Side-chain swaps in a nanobody against a Eubacteriales recombinase

The target was a recombinase family protein from Eubacteriales, possibly a single domain of it.

Target sequence: MQQNTKSSPRVWLYARLPGDELGTLNQLNFLRLRANLQNCTIVGTSIDTHRGWLHRSGYREMMRHVKSGDVDQVHICRLGTISHSSSFLYRFFRLLSLHHVIACAAEVSLASCAGYYRFAHKAEQYALRNGLSLPW

Starting nanobody: EVQLVESGGGLVQAGGSLRLSCVASGIITSNSALAWYRQPPGNERDWVATIFRSGTSYADSVKGRFTVSRDNAKNTLYLQMNSLEPEDTATYYCWDFKRGIWGQGTLVTVSS

In silico complex, binder last:
């Protein structure tokens, strides 16, 4: 009898709401609830609560695990809190794609879906403008 | 790998005080975010207080009566509960936001 070999996705939860540490922690709890309802295996979590790339230790911790192959998915509330910079978004999507990791935004409203598309499109446009490979 | 163990619960009369402890078997740093929740008998688990890097926050029902603090050298979270009321009767749990783990709980009973 063939054994069901589909394992649960290994996921990293990342939350960021600059200037609102309690809100960021609440986002993390929401992501954890959602990941558990989806039967994901949570391999780690991190947060960033301040503006600026120097205050991105939570992001860097996440990316270390993405690069080491520990992660199948990154769960975030929305892509806009990662960055509004098209060059940052390009590097983000490219690193995830290179390591076979999927970004999953937890924000589920129709407006949030449009926001997700807009940020993915910004990464694509950055690549085209600079003669780079597409980030996926 | 990390466990949380609550202690300090017991029976106390209304108006009394009690201090709960939550000891972590792993490293707790000043950057760790920890919380107290409580579950009254027959009810859902309710948030009580959170301590995080930049401060603390409290549920409205406990503001001014409860104080959350921590001692990172001892890997311990505290909840000082003053002016206890019968509605504070519950099993109290600590929660680690980063690791997503609960302690086993400690029962607090406030008699009138």
């Amino acid at each position: 009898m063939q054994q069901n070999t589909k394992s649960s996705p290994r996921v990293w939860l990342y939350a960021r709401l600059p200037g609102d540490e309690l809100g960021t922690l609440n986002q993390l709890n929401f992501l954890r609830l959602r990941a558990n309802l989806q039967n994901c295996t949570i391999v780690g979590t991190s947060i960033d609560t301040h503006r600026g790339w120097l205050h991105r230790s939570g992001y860097r911790e996440m990316m270390r695990h993405v690069k080491s192959g520990d992660v199948d998915q990154v769960h975030i509330c929305r892509l806009g809190t990662i960055s509004h910079s098209s060059s940052f978004l390009y590097r983000f999507f490219r690193l995830l794609s290179l390591h076979h990791v999927i970004a999953c935004a937890a924000e589920v409203s129709l407006a949030s879906c449009a926001g997700y598309y807009r940020f993915a499109h910004k990464a694509e446009q950055y690549a085209l403008r600079n003669g780079l490979s597409l980030p996926w | 790998e990390v466990q949380l163990v609550e202690s300090g619960g017991g029976l106390v009369q209304a108006g009394g005080s009690l201090r709960l402890s939550c000891v972590a078997s792993g490293i707790i740093t000043s950057n760790s975010a920890l919380a107290w929740y409580r579950q009254p008998p027959g009810n859902e688990r309710d948030w009580v207080a959170t301590i995080f890097r930049s401060g603390t926050s409290y549920a409205d029902s406990v503001k001014g009566r409860f104080t959350v603090s921590r001692d990172n050298a001892k890997n311990t979270l505290y909840l000082q509960m003053n002016s206890l009321e019968p509605e504070d009767t519950a099993t109290y749990y600590c929660w680690d936001f980063k690791r997503g783990i609960w302690g086993q709980g400690t029962l607090v009973t406030v008699s009138s």

The site comprised the target's helical residues Glu21, Leu22, Leu25, Leu28, Asn29 and Arg32, with Thr45 and Ile47 on a strand. Numbering ran sequentially along each chain, not by an antibody scheme. Nothing was assayed: all structures and effects on binding were model predictions. Each mutant was made from, and compared with, the best design so far (the incumbent). Swapped residues belonged to the binder, and their contact partners to the target.

1. Phe97Tyr changed a CDR3 residue that lay against Leu25 and Asn29, its backbone hydrogen-bonded to Arg32. Scoring suggested better binding, and the mutant became the incumbent. Tyrosine kept these contacts, and the binder's Trp47 now met Leu22. The hydroxyl formed no evident bond, so a subtle reseating may have helped.

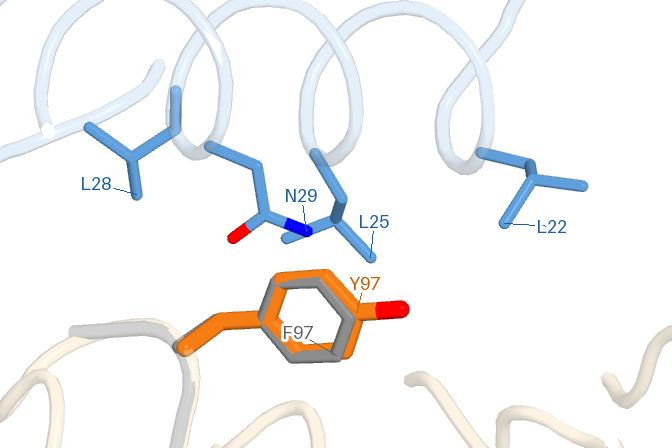
Phe97Tyr near target Leu22, Leu25, Leu28 and Asn29, with the old side chain gray, the new one orange and target residues blue. Throughout, dashed lines are the polar contacts of just the one model drawn; the text goes by what most predictions agree on, which may be fewer bonds.

2. Trp95Leu replaced a CDR3 ring that hydrogen-bonded to Asn29 and rested on Arg32. Predicted binding was far lower, with no reliable placement of the binder. Leucine probably lacked both the indole's hydrogen-bond donor and its broad face.

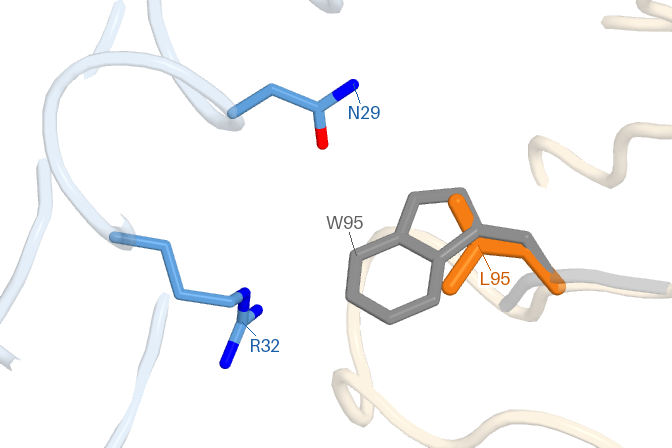
Trp95Leu, overlaid on the incumbent's pose, with target Asn29 and Arg32.

3. Gly100Ser altered a CDR3 residue that only grazed Arg32. The modelled complex seemed far more loosely bound, and its arrangement was uncertain. So slight a contact did not explain this; the loop may have needed glycine's backbone freedom.

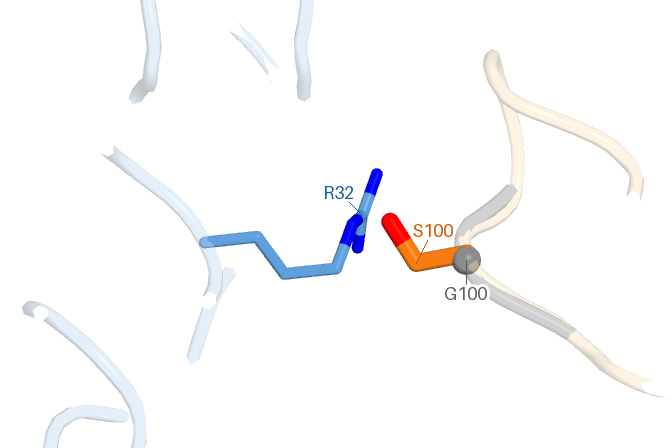
Gly100Ser, overlaid on the incumbent's pose, with target Arg32.

4. Phe52Leu exchanged a CDR2 ring that sat against Glu21 and Leu25. Scoring suggested much poorer binding, without a dependable pose. Although still hydrophobic, the short, branched side chain may have fitted this surface badly.

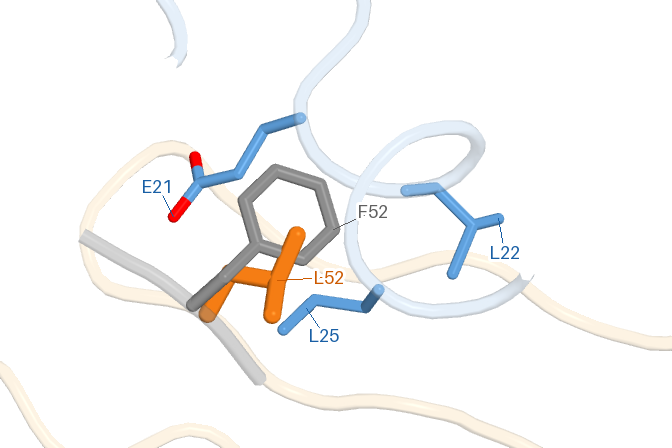
Phe52Leu with target Glu21, Leu22 and Leu25.

5. Phe52Tyr/Ser54Lys/Lys98Asp changed the same ring, a CDR2 serine hydrogen-bonded to Glu21, and a CDR3 lysine. The lysine's backbone bonded to Arg32 and Thr45, while its side chain bonded to the Thr45 backbone and formed a salt bridge with Glu61. Predicted binding was far lower, and no convincing complex emerged. Aspartate might have been repelled by Glu61, but no single swap could be blamed.

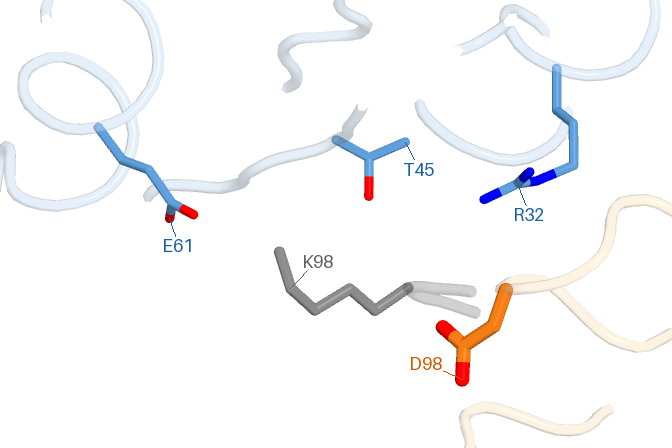
Lys98Asp with target Arg32, Thr45 and Glu61.

6. Tyr97Thr removed the ring covering Leu25 and Asn29. The predicted complex seemed much more loosely bound and had no settled geometry. Threonine was probably too small to cover this stretch of helix.

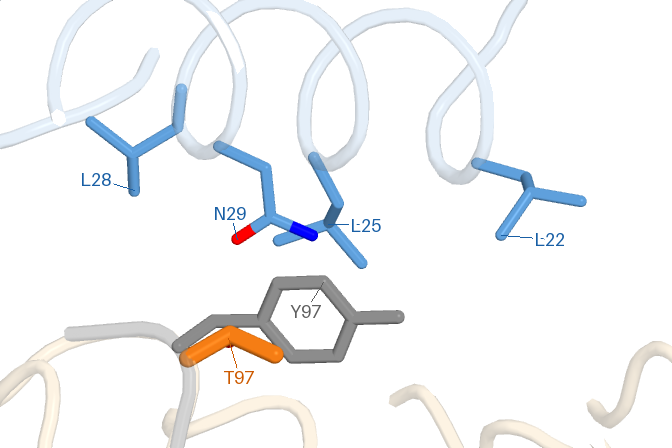
Tyr97Thr, overlaid on the incumbent's pose, with target Leu22, Leu25, Leu28 and Asn29.

7. Arg53Lys changed a CDR2 residue that hydrogen-bonded to Glu21 through its backbone. Scoring suggested essentially unchanged binding, and the incumbent stayed. Lysine kept the bond, as expected of a main-chain contact.

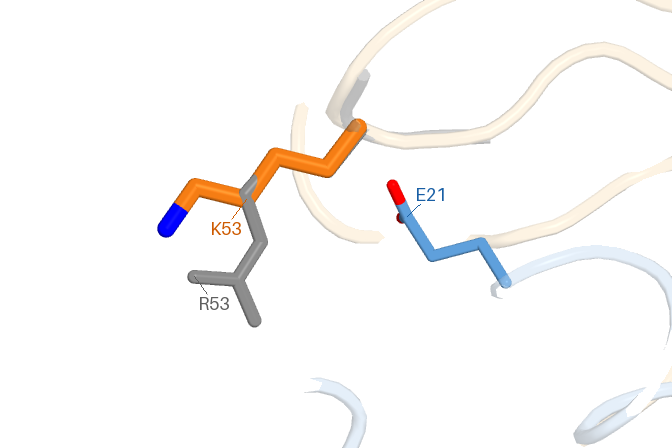
Arg53Lys with target Glu21.

8. Arg53Met removed the charge from that same backbone-bonded position. Predicted binding was about steady, and the swap was not adopted. The bond to Glu21 again persisted, implying that positive charge here added little despite the nearby acid.

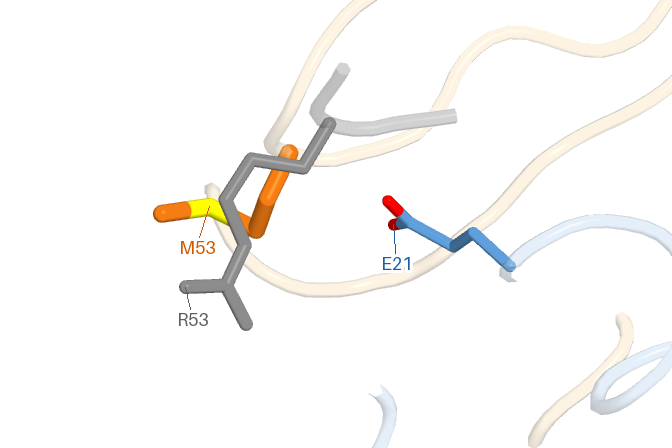
Arg53Met with target Glu21.

9. Lys98Tyr replaced the lysine that engaged Arg32, Thr45 and Glu61. The modelled complex seemed more loosely bound. Tyrosine kept both backbone bonds and met Leu28 and Ile47, but lost the salt bridge and the side-chain bond to Thr45. The rigid ring's packing apparently did not repay that loss.

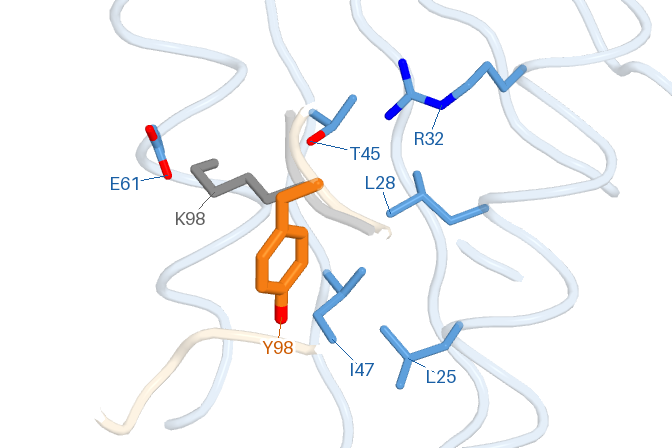
Lys98Tyr with target Leu25, Leu28, Arg32, Thr45, Ile47 and Glu61.

10. Phe52Met revisited the ring lying against Glu21 and Leu25. Scoring suggested better binding, and this mutant became the incumbent. Methionine touched both residues and also Leu22, while the binder's Ser54 gained packing against Glu21. A long, flexible, unbranched chain plausibly followed this surface better than either phenylalanine or leucine.

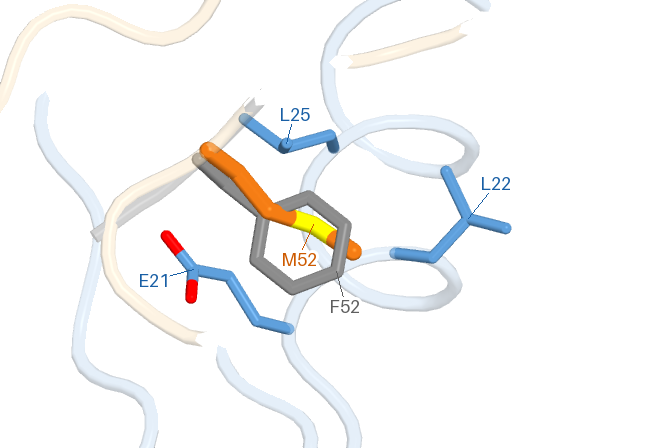
Phe52Met with target Glu21, Leu22 and Leu25.

11. Ala33Pro/Ser54His/Lys98Leu changed a CDR1 contact with Leu25, the serine gripping Glu21, and the lysine, which still bonded to Arg32 and Thr45 but no longer to Glu61. Predicted binding was roughly steady, so the incumbent stayed. Proline kept the Leu25 contact, and histidine retained only the backbone bond to Glu21. Leucine kept its backbone bonds and traded the side-chain bond to Thr45 for packing on Ile47. Gains and losses may have cancelled.

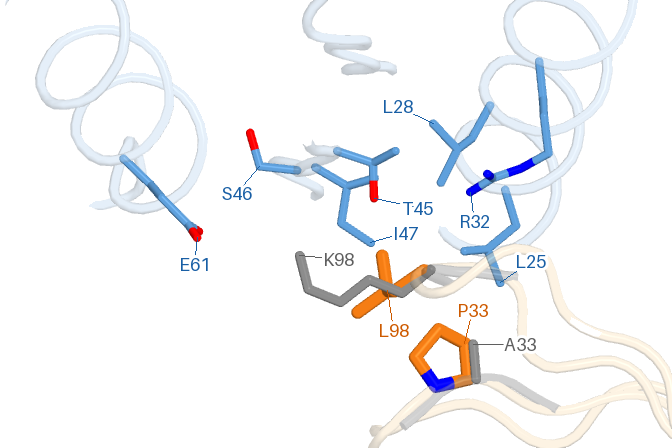
Lys98Leu and Ala33Pro with target residues including Leu25, Arg32, Thr45 and Ile47.

12. Ser57Asn/Tyr97His/Arg99Tyr altered the ring on Leu25 and Asn29, plus two marginal contacts: Ser57 in CDR2 with Leu22, and Arg99 in CDR3 with Arg32. The predicted complex seemed far more loosely bound, with no trustworthy pose. A smaller, more polar ring may have suited Leu25 poorly, although the swaps were not separated.

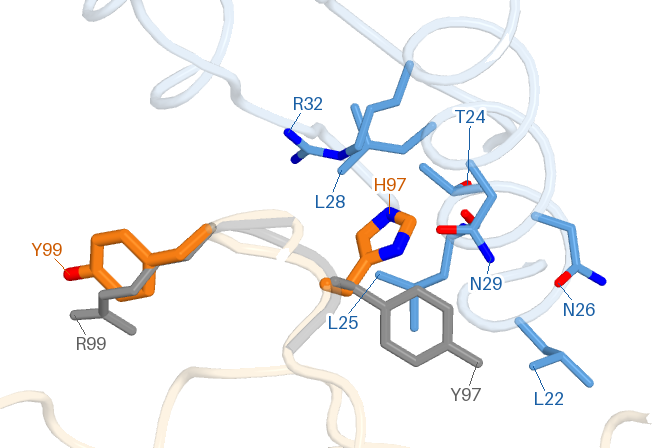
Tyr97His and Arg99Tyr, overlaid on the incumbent's pose, with target residues including Leu25, Asn29 and Arg32.

13. Ser54Gln lengthened the residue that nestled against Glu21 and bonded to it through both backbone and side chain. Scoring suggested much poorer binding, and the binder could not be placed with confidence. Glutamine may have overshot the short hydrogen bond. Size alone was an incomplete explanation, since histidine had been tolerated alongside other swaps.

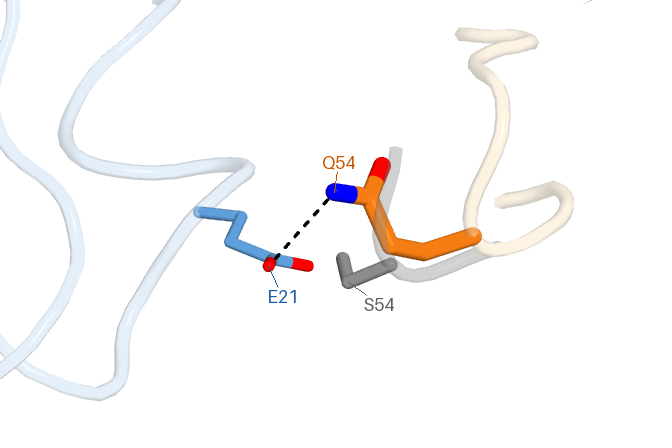
Ser54Gln with target Glu21.

14. Ala33Pro/Lys98Leu/Arg99Asn changed the alanine on Leu25, the lysine bonded to Arg32 and Thr45, and the arginine skimming Arg32. Predicted binding was higher, and all three swaps passed into the incumbent. Proline and leucine made the same contacts as in mutant 11, and asparagine remained peripheral. Retaining Ser54 or removing a positive charge near Arg32 could have explained the difference from that mutant, but neither was isolated.

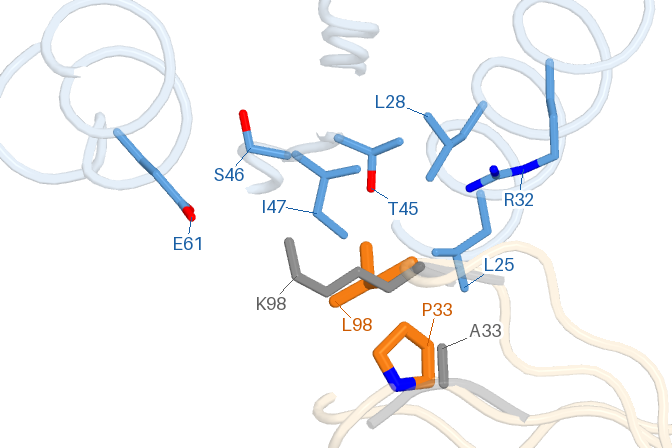
Lys98Leu and Ala33Pro with target residues including Leu25, Arg32, Thr45 and Ile47.

15. Ser57Gly/Tyr97Ala/Asn99Phe changed the light contacts with Leu22 and Arg32, together with the ring on Leu25 and Asn29. The modelled complex seemed far more loosely bound, and the binder adopted a different pose. Ala97 bonded to Gln27 through its backbone and touched Phe30, Phe99 met Arg78, and Gly57 brushed Leu33. Losing the ring plausibly unseated the binder, consistent with Tyr97Thr, though the other swaps may have contributed.

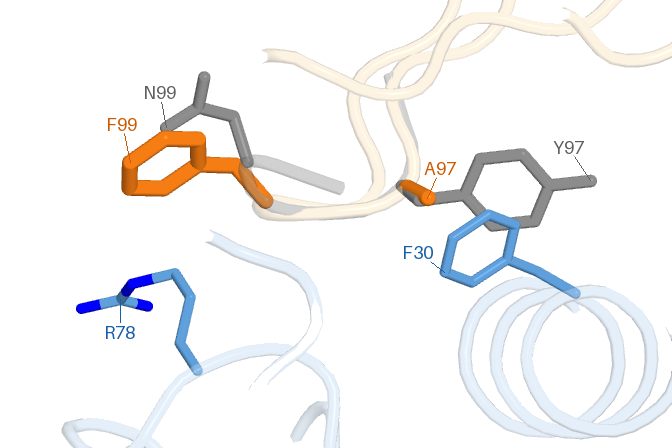
Tyr97Ala and Asn99Phe, with the old and new binders overlaid, near target Phe30 and Arg78.

Mutant 14 was the best overall. It carried Ala33Pro/Phe52Met/Phe97Tyr/Lys98Leu/Arg99Asn and was predicted to bind far better than the starting nanobody, through a confidently modelled interface.

Final sequence: EVQLVESGGGLVQAGGSLRLSCVASGIITSNSPLAWYRQPPGNERDWVATIMRSGTSYADSVKGRFTVSRDNAKNTLYLQMNSLEPEDTATYYCWDYLNGIWGQGTLVTVSS

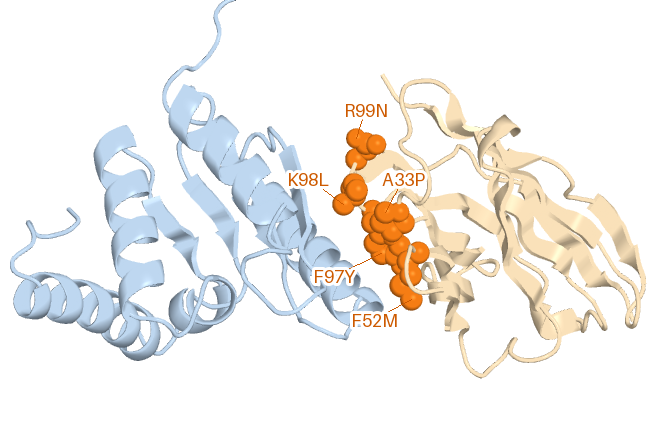
The final complex, with the target pale blue, the binder pale orange and side chains differing from the start as orange spheres.

The predictions favored a binder that covered the target's Leu22 and Leu25 with hydrophobic side chains and hydrogen-bonded to the polar residues around them. On the binder, this meant flexible Met52 across both leucines, a large aromatic residue at 97 (preferably tyrosine), and Trp95 against Asn29 and Arg32. Pro33, Trp47 and Thr50 completed the packing, and framework Tyr37 also bonded to Asn29. Serine suited position 54 beside Glu21, whereas position 53 worked through its backbone and tolerated substitution. Position 98 supplied backbone bonds to Arg32 and Thr45 and accommodated lysine or, alongside other swaps, leucine against Ile47. The predictions disfavored small residues at 97, leucine at 52 or 95, glutamine at 54, tyrosine at 98, and serine in place of Gly100.